Designing a nanobody against lumazine-binding protein

The target is lumazine-binding protein from Alphaproteobacteria: MSDDYRAVAQQLKTYFNGLHYSDTVLLRRVLHPKARYVTATGEELVNLSMDEYLPIVAKRASPASRGEERKDEIVSIEFAGPKTAFAIVHCAVGERYFTDFLTFIKDRGRWQIISKVFHYDIVTGDTRKREDETCLT

The starting nanobody, numbered sequentially along the chain: QVQLQESGGGLVQAGGSLRLSCKASGIIFRKVLTTWYRQAPGKERELVALIIGPDISATVDSVKGRFTISRDNVQNTVYLEMNNLKPEDTAVYYCNARRQSTGVSYWGQGTQVTVSS

This is the structural model for those sequences.
């Protein structure tokens, strides 16, 4: 397992923790300041900067505060060169199961996500009521 | 063709409230990202609040709990409710609408908010 693979995997662990705890300090360590947040899953395209996305994360009650089970998974990490990688991951937030296509760059010696493009599926079978079941995370 | 018009600014004492409005023609707020920005003298323009989709809205930390963004789809108008105003909230407030498919943004002319101590 290469040093770069371990570095990207560690950034992915930080990313999963950032989402689970709605911790924007953790997310800023992983998300490049110029990163884009994109999904076409809903009726309208969503395409946000980090300055737009992170306040949405900070507003919501975290998955951790709701006692939600983590379903984090690294499916694959592929390297195109010494500064470019692509990861496929899963996670769960609320009733939604996410598949994230994450492009990483190595900028100033740090691996950071430069593109988060995702799809989500609605997970049925959990009948507990949940406030703030927003879809943009 | 696309026009955004802000209104509702003015002079208010600290602790007071204002409601800003942004009315659009040529674009439908329900289908775009709508953002309030502000710019104080000598400072860069900064994001204050945003609304997108059916029920997604947020405010930045500096105004959390004091400002609320909302949208009226019938009137095609976005609001910024500002409570417990502070002198540091003094700025020109701008409405921005961005088409998600193209990334093209449209700006209003801005409305002045002045909070006196």

All structures and binding effects here are computed, and none has been measured.

What does K31R+G103L do, given that the binder's Lys31 in CDR1 grazes target Glu44 and Gly103 in CDR3 makes no lasting contact? The design ranks about level with the start, which remains the template. Arg31 lies against Glu44 and Leu103 against target Asn47, but this extra contact brings no evident gain.

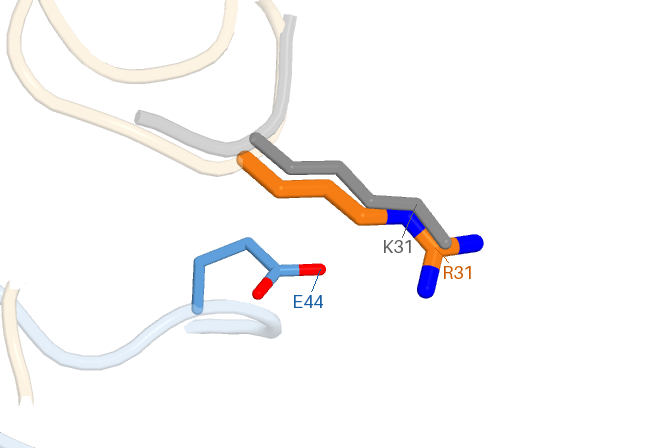
K31R beside target Glu44, with the old side chain gray, the new one orange and target residues blue. These views use one predicted model apiece and draw its polar contacts as dashes; the text follows the consensus of the predictions, so the two can differ.

How does K31R+I56M+S57D fare? In CDR2, binder Ile56 contacts target Ile56, Thr134 and Leu136, while Ser57 hydrogen-bonds to target Lys59. The design is expected to enhance affinity and becomes the template. Met56 trades target Ile56 for Val46, Asp57 forms a salt bridge with Lys59, and Arg31 now forms one with Glu44. Pairing opposite charges probably helps, though no change is tested alone.

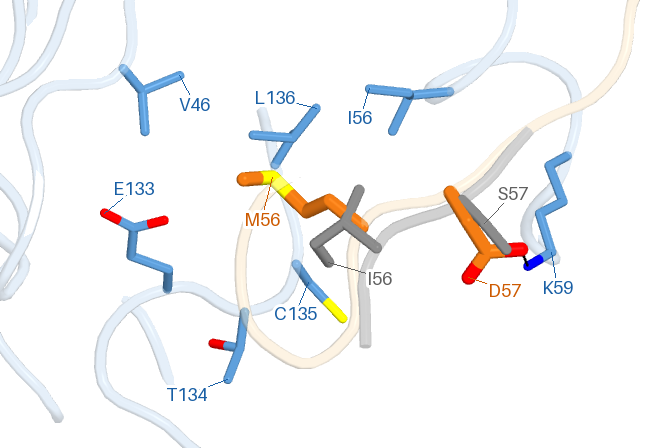
I56M and S57D among target Val46, Ile56, Lys59 and residues 133 to 136.

What follows from P54H+T59Y+Q100D? Binder Pro54 rests on target Glu133, Thr59 brushes target Pro55, and Gln100 contacts target Leu45 and hydrogen-bonds to the backbone of target Asn47. The design ranks far worse, with no reliable binding arrangement. Aspartate lacks glutamine's hydrogen-bond donor, which may matter against a backbone.

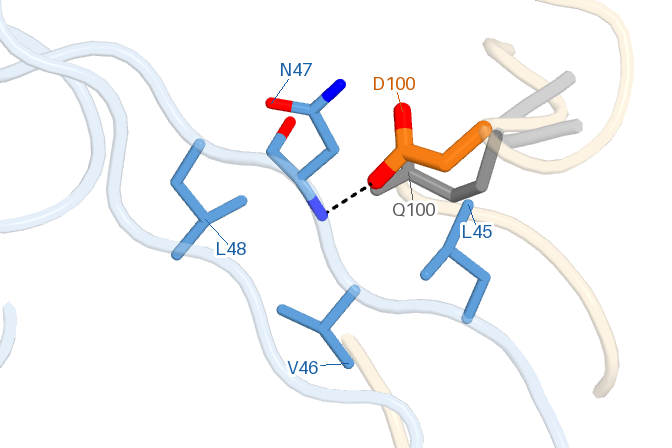
Q100D beside target residues Leu45 to Leu48.

What about L33R+A58V, where binder Leu33 sits against target Leu48 and Glu52, and binder Ala58 against target Pro55 and Ile56? It scores far below the template and cannot be placed with confidence. Arginine may disrupt hydrophobic packing despite the nearby acid, or branched valine may crowd the target's helix.

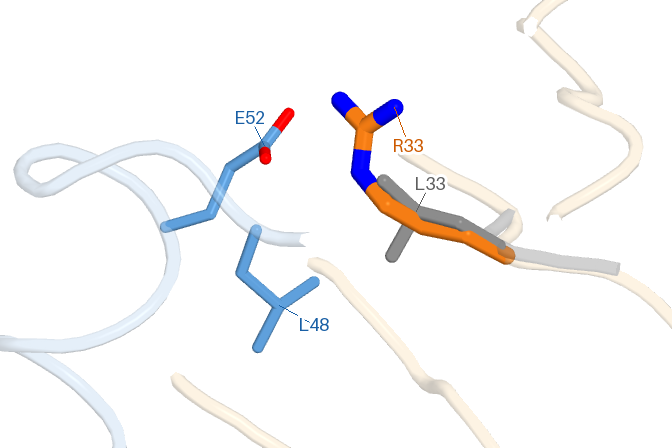
L33R near target Leu48 and Glu52, laid onto the earlier design's pose.

Binder Leu50 contacts target Glu52 and Ile56, binder Ile52 contacts target Val46, and Pro54 meets Glu133, so what does L50E+I52T+P54I do? It is predicted to weaken binding greatly, leaving the complex uncertain. Two hydrophobic side chains turn polar, and Glu50 would probably face a like charge in Glu52.

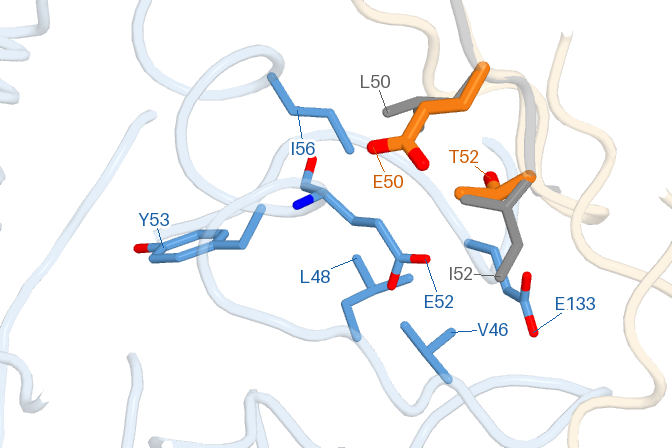
L50E and I52T near target Val46, Glu52 and Ile56, overlaid on the earlier design's pose.

How does R98K+G103L compare? Binder Arg98 forms a salt bridge with target Glu52 and hydrogen-bonds to the Asn47 backbone, but lies near target Arg36; Gly103 has no stable partner. The design scores above the template and replaces it. Lys98 keeps the salt bridge, shedding both the hydrogen bond and the close approach to Arg36. Leu103 contacts Arg36 and Asn47, and Gln100 adds a backbone hydrogen bond to Asn47, while binder Lys64 loses its bond to the backbone of target Ala58. Since G103L brought no gain alongside K31R, relief of charge repulsion is a plausible reason.

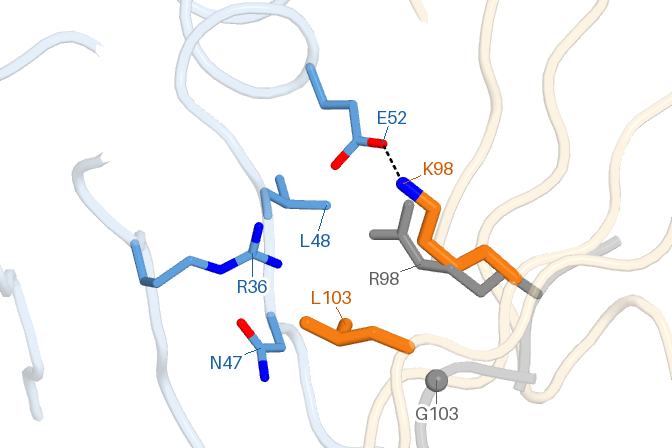
R98K and G103L with target Arg36, Asn47, Leu48 and Glu52.

What happens with A58R+Q100R, when binder Ala58 lies against target Pro55, Ile56 and Lys59, and Gln100 contacts Leu45 and hydrogen-bonds with Asn47? Predicted affinity falls sharply, and no dependable complex emerges. Arg58 would bring bulk and positive charge toward Lys59, while Arg100 may not reproduce glutamine's fit.

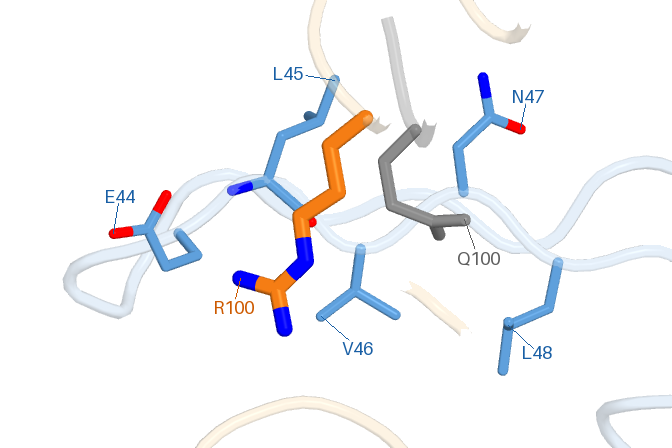
Q100R beside target residues Glu44 to Leu48, laid onto the earlier design's pose.

Where does L33F+L50N+Q100F land? The binder's two leucines flank target Glu52, also reaching Leu48 and Ile56, and Gln100 bonds to Asn47. It ranks far worse, with its position on the target unresolved. Asn50 likely gives up hydrophobic packing, Phe100 has no side-chain hydrogen bonding, and Phe33 may be the wrong shape.

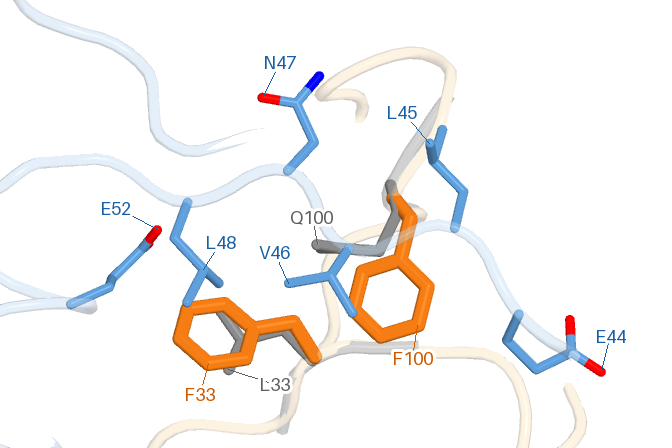
Q100F and L33F near target Glu44 to Leu48 and Glu52, overlaid on the earlier design's pose.

What is the effect of L33W+D55Y+D57R? Binder Leu33 contacts Leu48 and Glu52, Asp55 skims target Asp132 and Glu133, and Asp57 pairs with Lys59. The design is expected to reduce affinity greatly and has no trustworthy pose. Arg57 would turn attraction to Lys59 into repulsion, and tryptophan may overfill leucine's place.

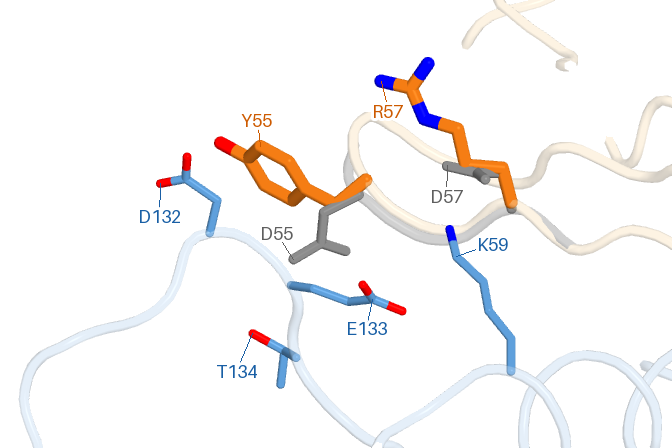
D55Y and D57R near target Lys59 and Asp132 to Thr134, laid onto the earlier design's pose.

How does R31V+D57E+Q100I do, given the binder's salt bridges from Arg31 to Glu44 and Asp57 to Lys59, and Gln100's bonds to Asn47? It scores far below the template, without a credible docking. Glu57 retains its charge, so losing the polar groups at 31 and 100 seems the likelier cause, though its extra length could matter too.

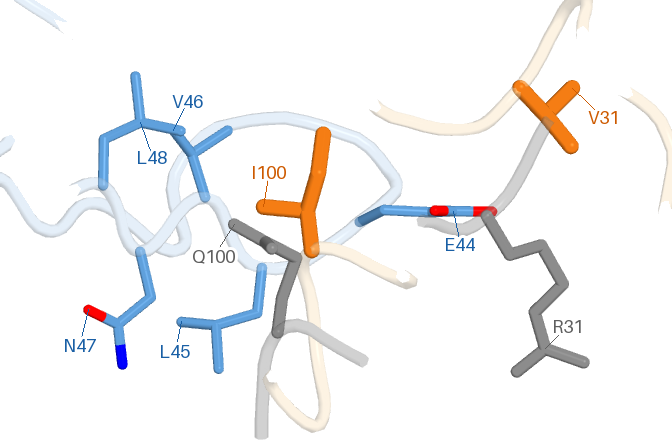
Q100I and R31V beside target residues Glu44 to Leu48.

What does F29L+A58G+S105Q bring, when binder Phe29 and Ser105 have no persistent target contact and binder Ala58 sits against Pro55, Ile56 and Lys59? It is predicted to strengthen binding and becomes the template. Leu29 and Gln105 also lack steady contacts, and Gly58 only brushes alanine's former partners. Asp57 now packs against Lys59 but loses its backbone hydrogen bond there, Lys64 regains its bond to target Ala58, and Leu103 leaves Arg36. Glycine may let the binder settle against the helix, though the contacts do not clearly explain the gain.

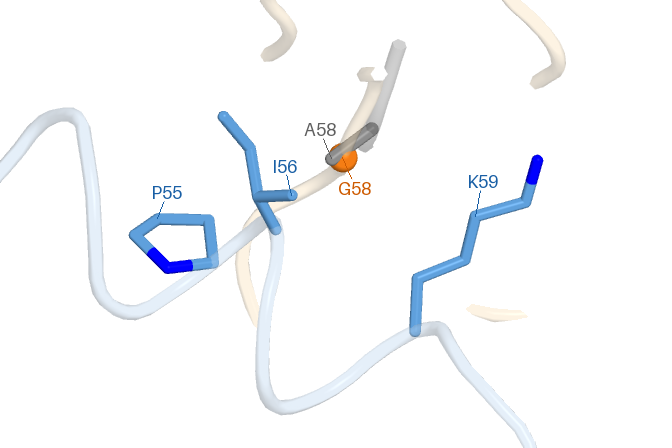
A58G facing target Pro55, Ile56 and Lys59.

What comes of G58A+K98R, with binder Gly58 grazing that helix and Lys98 paired with Glu52? The design ranks worse. Ala58 contacts target Pro55 and Ile56, and Arg98 bonds to Asn47 and Glu52 but again approaches Arg36. Asp57 stops packing against Lys59, and Leu103 against Asn47. This fits a preference for glycine and lysine without separating their effects.

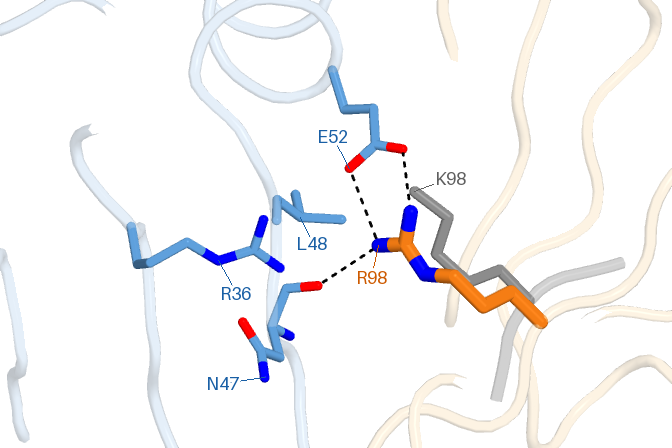
K98R with target Arg36, Asn47, Leu48 and Glu52.

How does R31D+L33W+M56I perform, where binder Arg31 pairs with Glu44, Leu33 contacts Leu48 and Glu52, and Met56 contacts target Val46 and Ile56? Predicted binding is far weaker, and the placement is uncertain. The starting design accommodated isoleucine at 56, so suspicion falls on repulsion between Asp31 and Glu44, or on tryptophan's bulk.

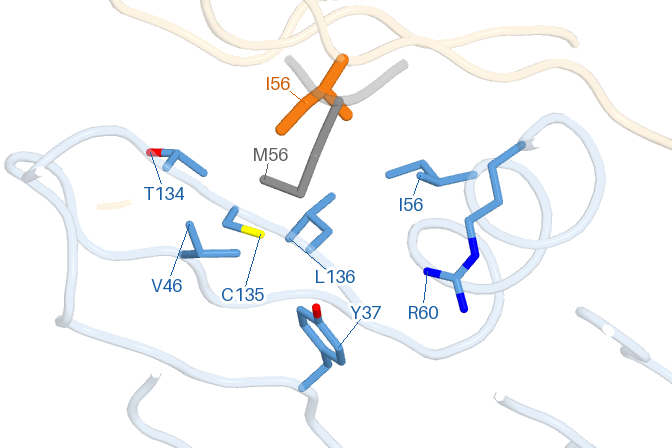
M56I among target Tyr37, Val46, Ile56, Arg60 and Thr134 to Leu136.

What about R31F+L33T+G58L, which replaces the binder's partner for Glu44, its leucine on Leu48 and Glu52, and its glycine beside Pro55? It ranks far worse and yields no convincing complex. Phe31 cannot form a salt bridge, Thr33 offers less hydrophobic surface, and Leu58 probably crowds the helix.

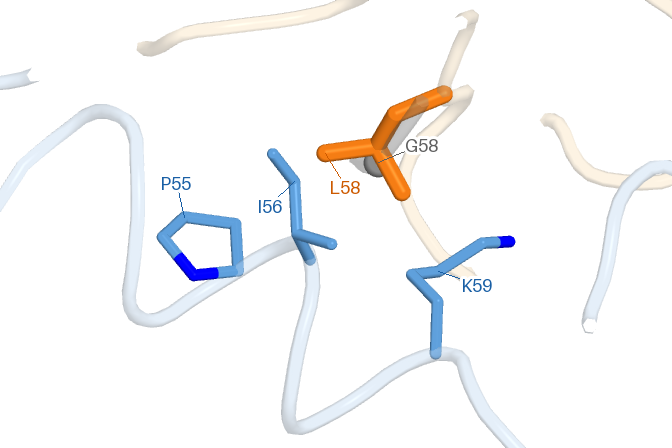
G58L facing target Pro55, Ile56 and Lys59.

How does D55V+D57Y+L103F compare? Binder Asp55 now has a salt bridge to target Arg96 and a backbone hydrogen bond to target Arg60, Asp57 pairs with Lys59, and Leu103 contacts Asn47. The design scores below the template. Val55 lies against Glu133 and Thr134, Tyr57 against Lys59, and Phe103 against Arg36 and Asn47, while Gln100 loses its backbone hydrogen bond to Asn47. The packing apparently cannot make up for the lost salt bridges.

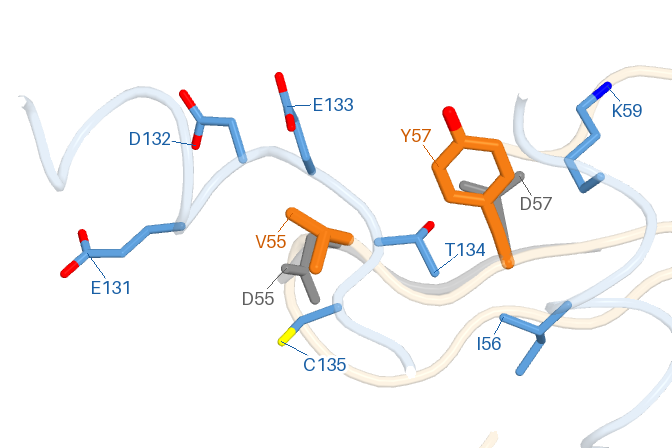
D55V and D57Y near target Ile56, Lys59 and Glu131 to Cys135.

The best design carries F29L+K31R+I56M+S57D+A58G+R98K+G103L+S105Q. It ranks far better than the start, with a confidently predicted interface: QVQLQESGGGLVQAGGSLRLSCKASGIILRRVLTTWYRQAPGKERELVALIIGPDMDGTVDSVKGRFTISRDNVQNTVYLEMNNLKPEDTAVYYCNAKRQSTLVQYWGQGTQVTVSS

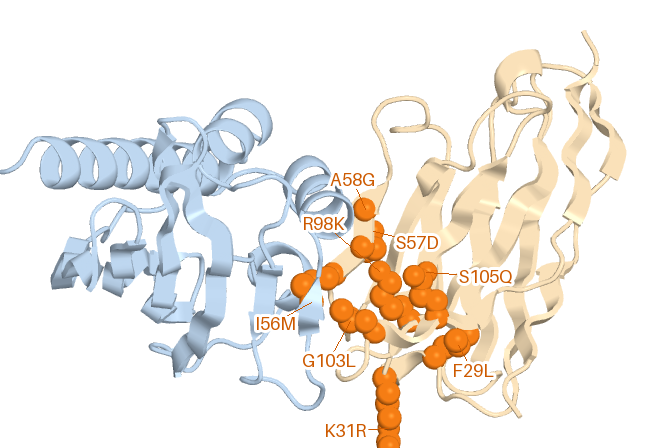
The final complex, with the target pale blue, the binder pale orange and the side chains that differ from the start as orange spheres.

The predictions favor hydrophobic packing supported by matched charges. Binder Leu33, Leu50, Ile52 and Met56 cover target Val46, Leu48, Glu52 and Ile56. Binder Arg31 and Lys98 pair with target Glu44 and Glu52, and binder Asp55 and Asp57 with target Arg96 and Lys59. Binder Gln100 hydrogen-bonds with target Asn47, Leu103 packs against it, and position 58 seems best kept tiny.

They disfavor like charges facing Arg36, Glu44, Glu52 or Lys59, polar residues at binder position 50, and anything larger than alanine at 58. Every design replacing Leu33 or Gln100 ranks far worse, so both look worth keeping, although each replacement comes with other changes and its own cost remains an inference.